# Side-chain swaps in an antibody Fv modelled against ZapA

The target was cell division protein ZapA from Acidobacteriota: MAAMPNQSIKVVIYNQTYTLRSDHDPAYIQELAAYVDERMNEIASGSMTVDSLRVAILAGIQIADELHQSRRELKDTEQEVAERSTKYAELLDQFLRAEMNGDGV

Starting Fv (H: and L: mark its sequentially numbered heavy and light chains; unprefixed residues are the target's): VH: QVQLVQSGAEVKKPGSSVKVSCKASGYTRTSPNSNWVRQAPGQGLEWMGRILIFLSLTDYNGKFKGRVTITADKSTSTAYMELSSLRSEDTAVYYCARVSGKGGALKYWGQGTLVTVSS VL: DIVMTQTPLSLPVTPGEPASISCRSSKSLVHDNGMTMLYWYLQKPGQSPQLLIYQASNRASGVPDRFSGSGSGTDFTLKISRVEAEDVGVYYCAQGFDDTMTFGGGTKVEIK

Folding the sequences together gives this model.
């Protein structure tokens, strides 16, 4: 009845079965495998190469581009939050100065 | 719901060009390719080519090489097919189609665009 | 180019009866990962083509279980166990094996 933290997980990617060893949640590993599988099938479909290695390389490049786009979007979001936080701090300071001077609104 | 909506029917003179658009809407996430298939009246389906949108990598049916240009605008989710030096035998319904992530088949099809080439 | 040959060209059917469509490729469609790159489409009158079967034997979502695909290598069959009136149209096989796509010539299924 003991569960091992490091488990063997079988995934199917591009019609091939792989055994992965991981201490991650098996559902998460299956999600990653499904994502790679879908990207490979999209590239291969509709008249692409018979070469599985080329399909995998193109899928890898596509996933890398998605990662870089997500990093850029995260950086832009972090900058927007920082700008908003500064604006709210300025507004709060103006409010507190008004309350300290007895202007009471 | 994934939808592919194509530009409207066109009547063209021989020797001219036509450019058909195909806008994807709904929930097609990052489909990496867009295919074009035509059908002359009373005839079967004929694949024209495709573009792998991410890299703008194209493959064409050799029958059309030199006359077909397939492009895509990722920011508007729109693919285009331009056929030049039109002839009467180019009269057909032109379909765009996109793959799904399962099995790599052409699951999503546009409504078709009738292009009539007549003098 | 891979040539796809369909038979028959026309298939008149009686509703409730089975139907069978044959497709032959000039070259094996087995990919290096073991998948068979053979697809079946149906074009109903006045409509765009719709996917029925992918990779020789898998039904697309929403396709009734009366449709089945079989075959390997170069010889493929689409079967309809009990034809219904809504099944009329032109059936196409297609290959997605190499850097081009080729359709068969089509099989027109119509009610007798």
């Amino acid at each position: 009845m003991a569960a091992m933290p490091n488990q063997s997980i079988k995934v199917v990617i591009y019609n091939q079965t792989y055994t992965l060893r991981s201490d991650h949640d098996p559902a998460y590993i299956q999600e990653l495998a499904a994502y790679v599988d879908e990207r490979m099938n999209e590239i291969a479909s509709g008249s692409m190469t018979v070469d599985s290695l080329r399909v995998a390389i193109l899928a890898g490049i596509q996933i890398a581009d998605e990662l870089h786009q997500s990093r850029r979007e995260l950086k832009d979001t972090e900058q927007e939050v920082a700008e908003r936080s500064t604006k709210y701090a300025e507004l709060l300071d103006q409010f507190l100065r008004a309350e300290m001077n007895g202007d009471g609104v | 719901q994934v939808q592919l909506v194509q530009s409207g029917a066109e009547v063209k003179k021989p020797g001219s060009s036509v450019k058909v658009s195909c806008k994807a809407s709904g929930y097609t996430r990052t489909s990496p390719n867009s295919n074009w298939v035509r059908q002359a009246p009373g005839q079967g389906l004929e694949w024209m080519g495709r573009i792998l949108i991410f890299l703008s990598l194209t493959d064409y049916n050799g029958k059309f090489k030199g006359r077909v240009t397939i492009t895509a605008d990722k920011s508007t989710s729109t693919a285009y097919m331009e056929l030049s030096s039109l002839r009467s035998e180019d009269t057909a319904v032109y379909y765009c189609a996109r793959v799904s992530g399962k099995g790599g088949a052409l699951k999503y099809w546009g409504q078709g665009t009738l292009v009539t080439v007549s003098s | 180019d891979i040539v796809m040959t369909q038979t028959p060209l026309s298939l008149p059917v009686t509703p409730g009866e089975p139907a069978s469509i044959s497709c032959r490729s000039s070259k094996s469609l087995v990919h290096d990962n073991g998948m068979t790159m053979l697809y079946w489409y149906l074009q109903k009158p006045g409509q765009s083509p719709q996917l029925l079967i992918y990779q020789a034997s898998n039904r697309a979502s929403g396709v009734p279980d009366r449709f089945s695909g079989s075959g390997s290598g170069t010889d493929f069959t689409l079967k309809i166990s009990r034809v219904e009136a809504e099944d009329v149209g032109v059936y196409y096989c297609a290959q997605g094996f190499d850097d081009t796509m080729t359709f068969g010539g089509g099989t027109k299924v119509e009610i007798k």

All structures and changes in binding were computed, and none was checked by experiment.

## 1. CDR-H2 and CDR-H3

With H:Phe54 to Leu, H:Ser100 to Gly and H:Gly101 to Tyr, predicted affinity fell. H:Phe54 had rested against helical Ile61, Gln62 and Asp65, while the other two only skirted Glu42. Leucine offers less surface and tyrosine needs more room, but the mutant could not be placed reliably, leaving the cause open. The starting design remained the running best.

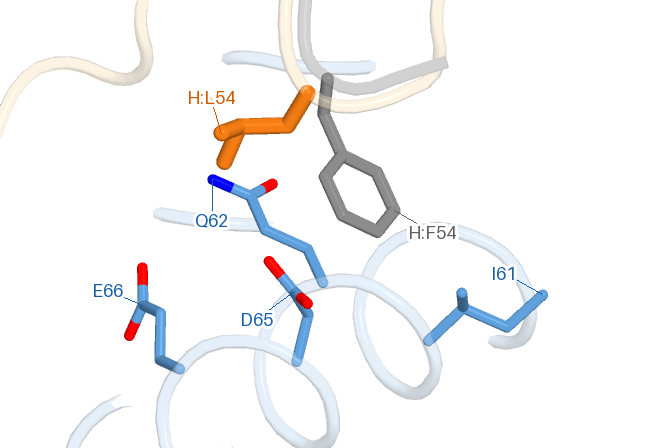
H:Phe54 to Leu, overlaid on the earlier pose near Ile61, Gln62, Asp65 and Glu66, with the old side chain gray, the new one orange and target residues blue. In every panel, a dashed line is a polar contact in that particular model; the discussion ignores those that don't recur across predictions.

## 2. CDR-H2

H:Leu55 to Phe ranked better and became the running best. Leucine had only grazed Leu58, whereas phenylalanine lay against Leu58, Ile61 and Gln62, suggesting that the broader ring covered this largely nonpolar patch more fully. Elsewhere, the H:Gly101 backbone gained a hydrogen bond to Asn41, and L:Asp32 moved away from Ser52 and the like-charged Asp51.

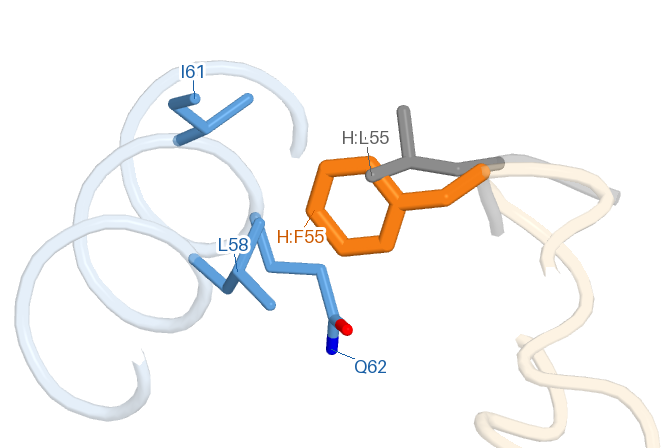
H:Leu55 to Phe beside Leu58, Ile61 and Gln62.

## 3. CDR-L3

L:Phe97 to Lys was predicted to be neutral and was not kept. Marginal contact with Thr49 gave way to a backbone-to-backbone hydrogen bond with Gly46, but L:Met101 lost its packing against Gly46, perhaps cancelling any gain.

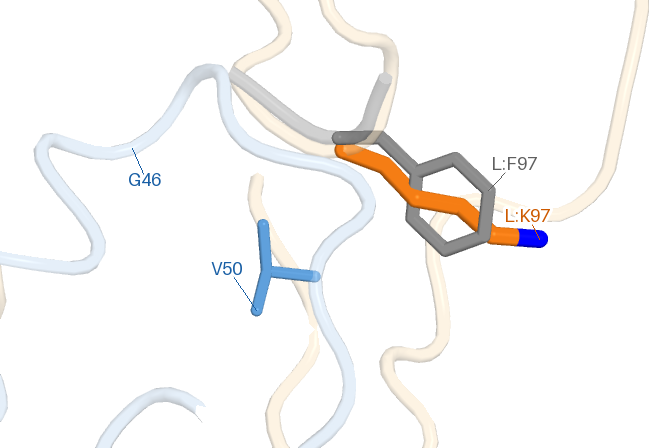
L:Phe97 to Lys with Gly46 and Val50.

## 4. CDR-H3 and CDR-L1

H:Val99 to Gln, L:His31 to Thr, L:Asp32 to Thr and L:Gly34 to Tyr together raised predicted affinity, and all were carried forward. Valine had leaned on Ser45; glutamine's amide hydrogen-bonded to the backbone of Asn41 and Ala44, which valine's side chain cannot do. L:Tyr34 bonded to Asn15 through its backbone, and both threonines made only light contact. Credit could not be divided from this mutant alone.

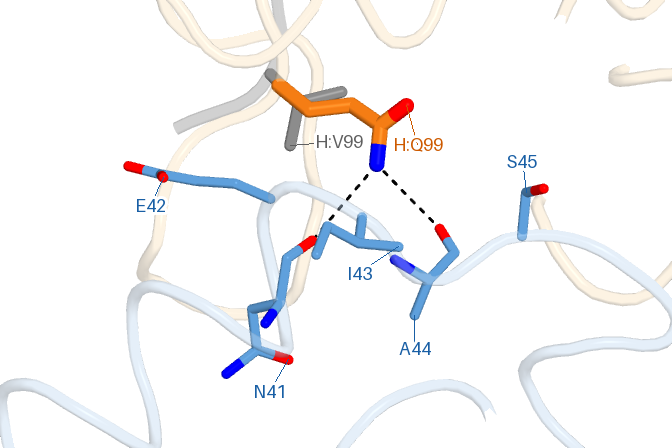
H:Val99 to Gln beside target residues Asn41 through Ser45.

## 5. CDR-H2 and CDR-H3

Combining H:Phe55 to Leu, H:Gln99 to Val, H:Ser100 to Gly and H:Gly101 to Val was predicted to be deleterious. H:Leu55 held only Ile61. The valines packed against Glu42, and H:Val101 also against Glu38, but the hydrogen bonds from both positions disappeared, as did the H:Lys102 salt bridge to Glu38. Nonpolar contact with acidic residues was probably poor compensation, even with a new H:Lys74 salt bridge to Asp65.

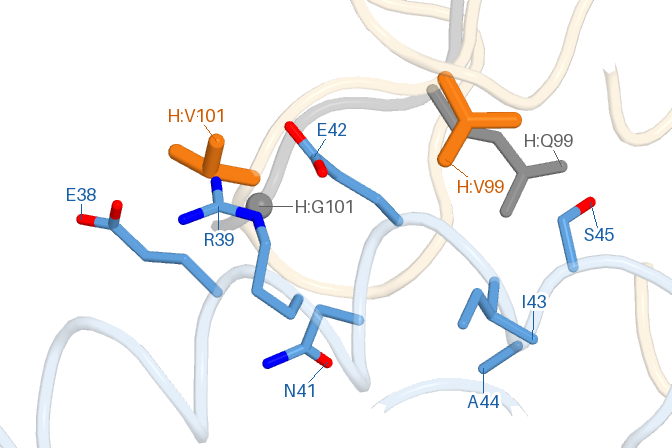
H:Gly101 to Val and H:Gln99 to Val near Glu38, Asn41, Glu42 and Ala44.

## 6. CDR-L1

L:Ser28 to Gln left computed binding essentially unchanged and was not retained. Neither side chain made lasting contact with the target.

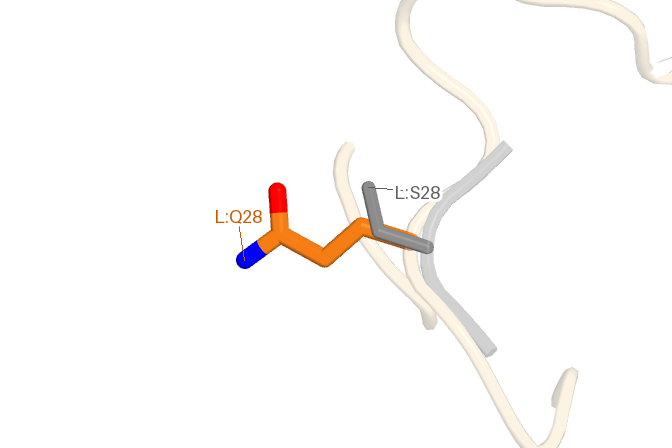
L:Ser28 to Gln, with no target residue near enough to draw.

## 7. CDR-L1

After L:Tyr34 to Leu, the mutant ranked about level with the running best, which kept tyrosine. The backbone bond to Asn15 faded to slight contact, while H:Arg50 gained a bond to the Ala44 backbone. The aromatic ring appeared dispensable.

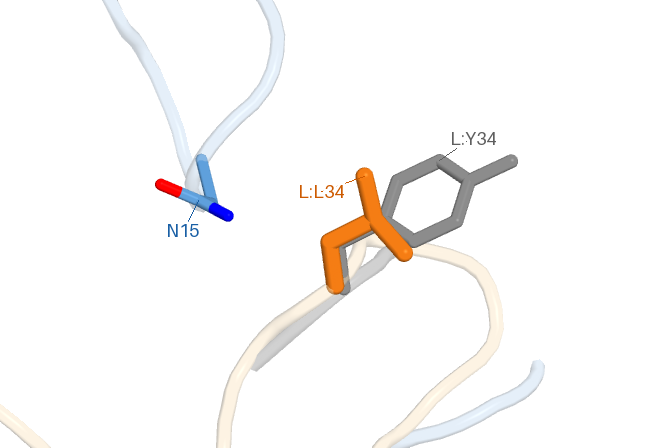
L:Tyr34 to Leu next to Asn15.

## 8. CDR-H2 and CDR-H3

H:Phe55 to Val, H:Gly101 to Gln and H:Gly103 to Ser sent computed binding sharply down. No dependable binding geometry emerged. Valine may have been too short for the Leu58 patch, and side chains replacing the two glycines beside Asn41 may have crowded the helix.

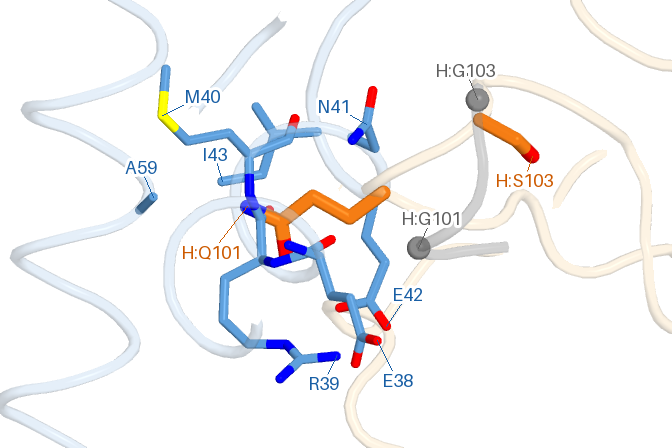
H:Gly101 to Gln and H:Gly103 to Ser, overlaid on the earlier pose near Glu38, Asn41 and Glu42.

## 9. CDR-L1 and CDR-L3

L:Ser28 to Gln, L:Val30 to Leu and L:Phe97 to Lys were jointly predicted to be beneficial, giving a new running best. The first two positions stayed clear of the target, and lysine only brushed Gly46 and Ser47. However, L:Asn33 traded its bond to the Tyr14 backbone for one to the Thr49 backbone and packed against Val50, while L:Gly96 bonded to Gly46. The effect may therefore have come from loop repositioning. Two of these swaps had been neutral alone, but L:Val30 to Leu was never isolated.

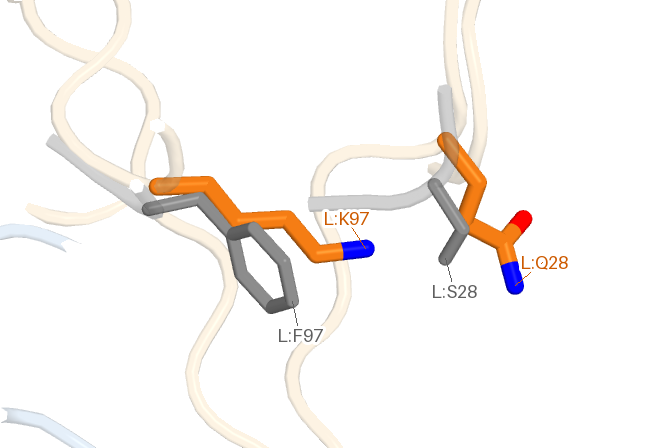
L:Phe97 to Lys and L:Ser28 to Gln, with no target residue within drawing range.

## 10. CDR-H3, CDR-L1 and CDR-L3

The mutant carrying H:Ser100 to Glu, L:Tyr34 to Asn and L:Gly96 to Asn ranked worse. Glutamate put a negative charge near Glu42, and the neighbouring H:Gly101 hydrogen bond and H:Lys102 salt bridge were lost, consistent with repulsion. L:Asn96 gave up the backbone bond to Gly46, whereas L:Asn34 preserved the one to Asn15.

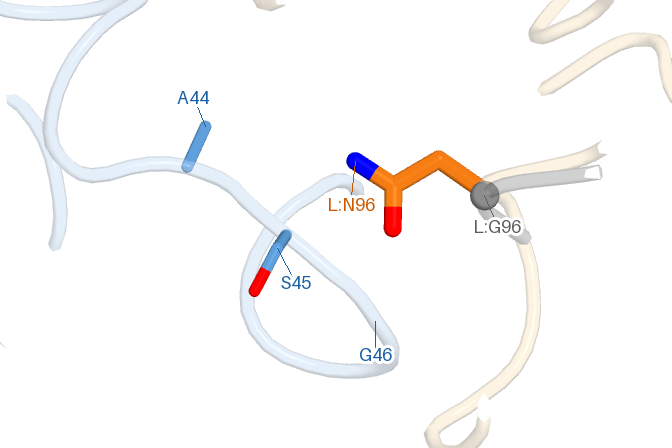
L:Gly96 to Asn beside Ala44, Ser45 and Gly46.

## 11. CDR-H2, CDR-H3 and CDR-L3

For H:Phe55 to Leu, H:Gln99 to Val, H:Gly101 to Ala and L:Lys97 to Tyr, predicted affinity was much lower. H:Leu55 scarcely reached Leu58, packing replaced the hydrogen bonds at H:99 and H:101, and H:Arg50 released Ile43 and Ser45. L:Tyr97 gained contacts with Thr49 and Val50, but the heavy-chain losses apparently outweighed them.

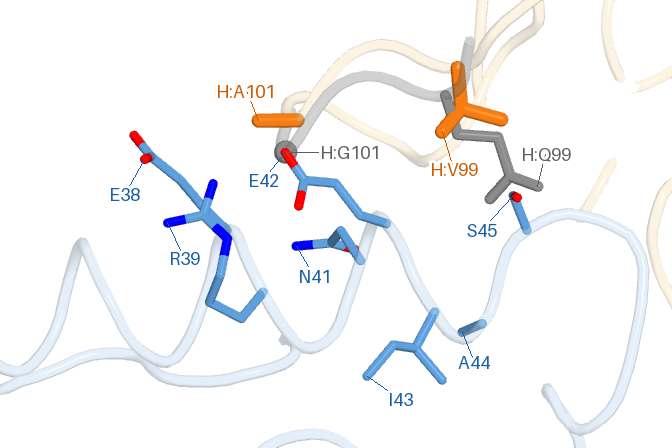
H:Gln99 to Val and H:Gly101 to Ala near Glu38, Asn41, Glu42 and Ser45.

## 12. CDR-H3 and CDR-L1

With H:Gly103 to Leu, H:Gly104 to Tyr and L:Thr32 to Glu, predicted affinity fell steeply. The glycines had lightly touched Asn41, and the threonine Val50. Bulky side chains may have blocked the approach of CDR-H3 or altered its shape, although the modelled complex was too uncertain to show this.

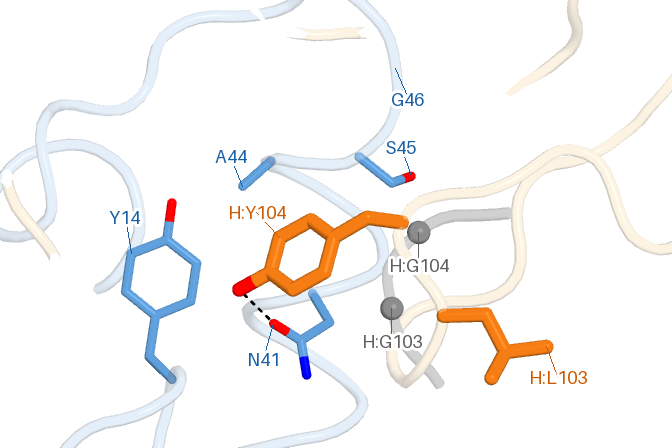
H:Gly104 to Tyr and H:Gly103 to Leu near Tyr14, Asn41, Ala44, Ser45 and Gly46.

## 13. CDR-H2, CDR-H3 and CDR-L1

H:Phe55 to Leu, H:Lys102 to Arg and L:Thr31 to His ranked far worse. These positions had supplied the cover over Leu58, Ile61 and Gln62, the Glu38 salt bridge and packing against Val50. New contacts could not be determined. Because arginine preserved the charge, losing the phenyl ring, already favored in mutant 2, was a plausible contributor.

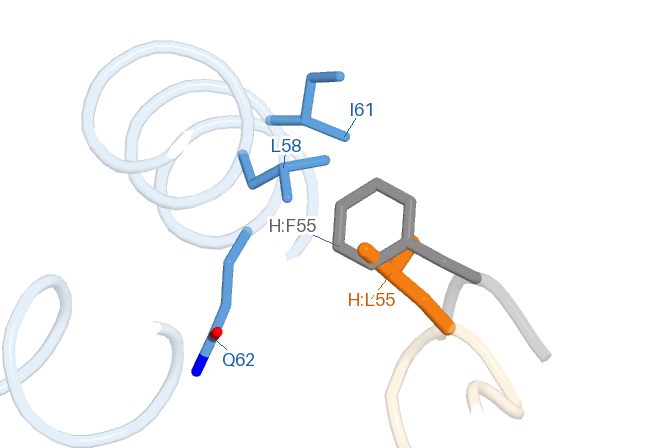
H:Phe55 to Leu with Leu58, Ile61 and Gln62.

## 14. CDR-H1 and CDR-L3

H:Pro32 to Val, L:Gly96 to Trp and L:Asp99 to Asn had little net effect on predicted affinity and were not adopted. Valine maintained proline's contact with Glu42. Tryptophan replaced a backbone bond with packing against Ser45 and Gly46, and asparagine touched Ser47 without aspartate's hydrogen bonds. The added surface may have offset these losses and those of L:Thr31 and L:Asn33 around Val50.

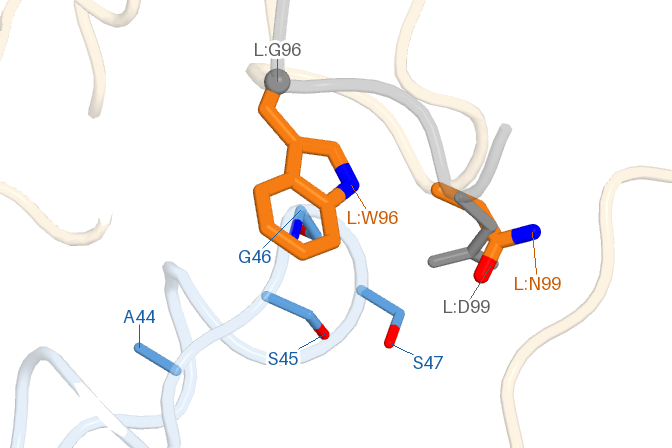
L:Gly96 to Trp and L:Asp99 to Asn beside Ala44, Ser45, Gly46 and Ser47.

## 15. CDR-H2, CDR-H3 and CDR-L3

Computed binding went down greatly with H:Phe55 to Tyr, H:Gly103 to Thr and L:Lys97 to Ser. The model settled on no trustworthy placement. Tyrosine's hydroxyl may have suited the Leu58 and Ile61 surface poorly, or threonine may have lacked room beside Asn41. L:Lys97 had made little contact to lose.

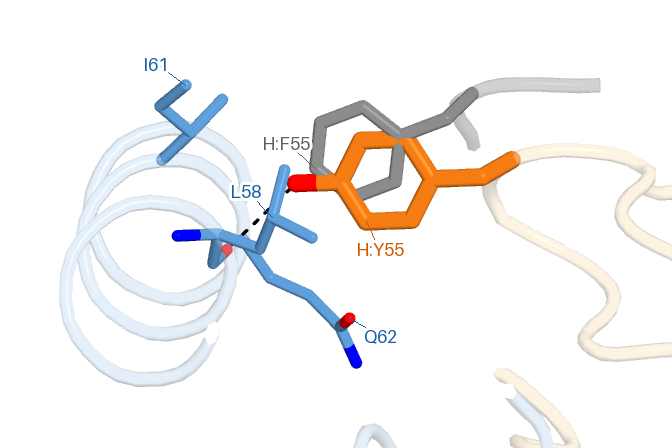
H:Phe55 to Tyr with Leu58, Ile61 and Gln62.

## 16. CDR-H3

H:Gln99 to Val alone lowered predicted affinity. The hydrogen bonds to the Asn41 and Ala44 backbone gave way to glancing contact with Asn41 and Glu42, and the H:Lys102 salt bridge to Glu38 was lost. This reversal isolated a benefit of glutamine, whose bonds probably also steadied the loop.

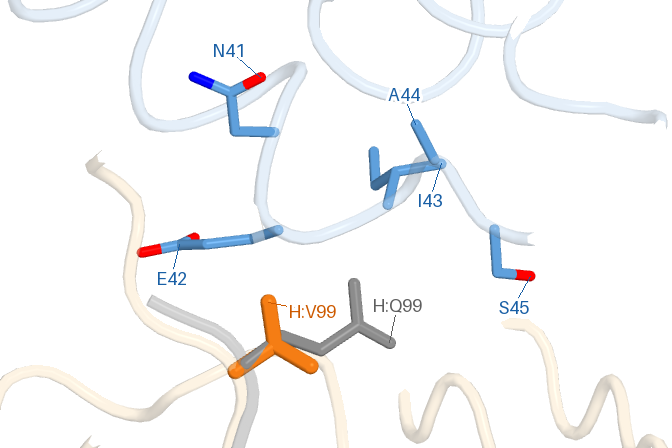
H:Gln99 to Val beside target residues Asn41 through Ser45.

## 17. CDR-H1, CDR-L1 and CDR-L3

H:Asn33 to Lys, L:Tyr34 to Gln and L:Asp98 to Asn were predicted to be strongly deleterious together. H:Asn33 had bonded to the Glu42 backbone, and lysine may have been too long to do so. L:Tyr34 had tolerated leucine, and L:Asp98 had hardly met Gly46, but without a credible pose the cause remained unresolved.

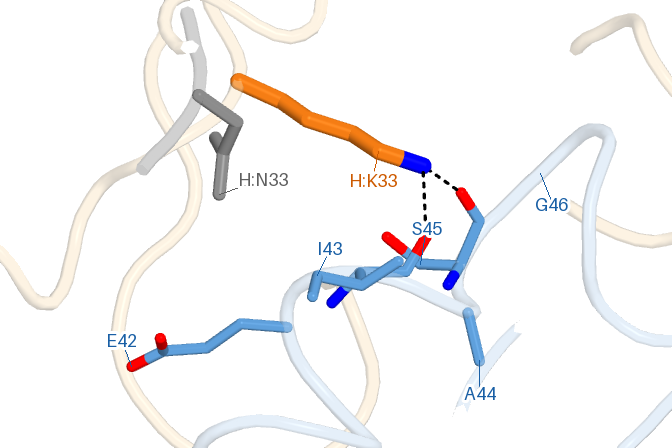
H:Asn33 to Lys beside target residues Glu42 through Gly46.

## The resulting design

Mutant 9 was best overall and ranked far better than the start, with a moderately confident predicted interface. It accumulated the swaps of mutants 2, 4 and 9.

Final sequence: VH: QVQLVQSGAEVKKPGSSVKVSCKASGYTRTSPNSNWVRQAPGQGLEWMGRILIFFSLTDYNGKFKGRVTITADKSTSTAYMELSSLRSEDTAVYYCARQSGKGGALKYWGQGTLVTVSS VL: DIVMTQTPLSLPVTPGEPASISCRSSKQLLTTNYMTMLYWYLQKPGQSPQLLIYQASNRASGVPDRFSGSGSGTDFTLKISRVEAEDVGVYYCAQGKDDTMTFGGGTKVEIK

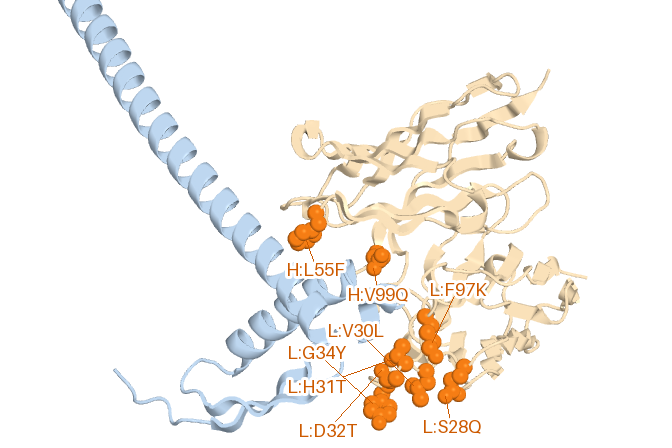
The final complex, with the target pale blue, the binder pale orange and side chains differing from the start as orange spheres.

## What the predictions favored

Single swaps supported two choices: phenylalanine over leucine at H:55, covering Leu58, Ile61 and Gln62, and glutamine over valine at H:99, bonding to the Asn41 and Ala44 backbone. H:Phe54 extended the aromatic cover to Asp65. Polar side chains at H:Asn33 and H:Arg50 engaged the backbone of Glu42 and Ile43, and positively charged H:Lys102 paired with Glu38.

In the light chain, L:Thr31, L:Asn33 and L:Met35 met Val50, Thr49, Tyr14 and Asn15, while L:Gly96 and L:Asp99 bonded to Gly46 and Ser47. Single swaps at L:28, L:34 and L:97 made little difference.

On the weaker evidence of combined swaps, the predictions favored keeping glycine at H:101, H:103 and H:104 beside Asn41. They argued against negative charge near Glu42, lysine at H:33, smaller side chains at H:54 or H:55, and exchanging the hydrogen bonds of CDR-H3 for nonpolar contact with the acidic helix.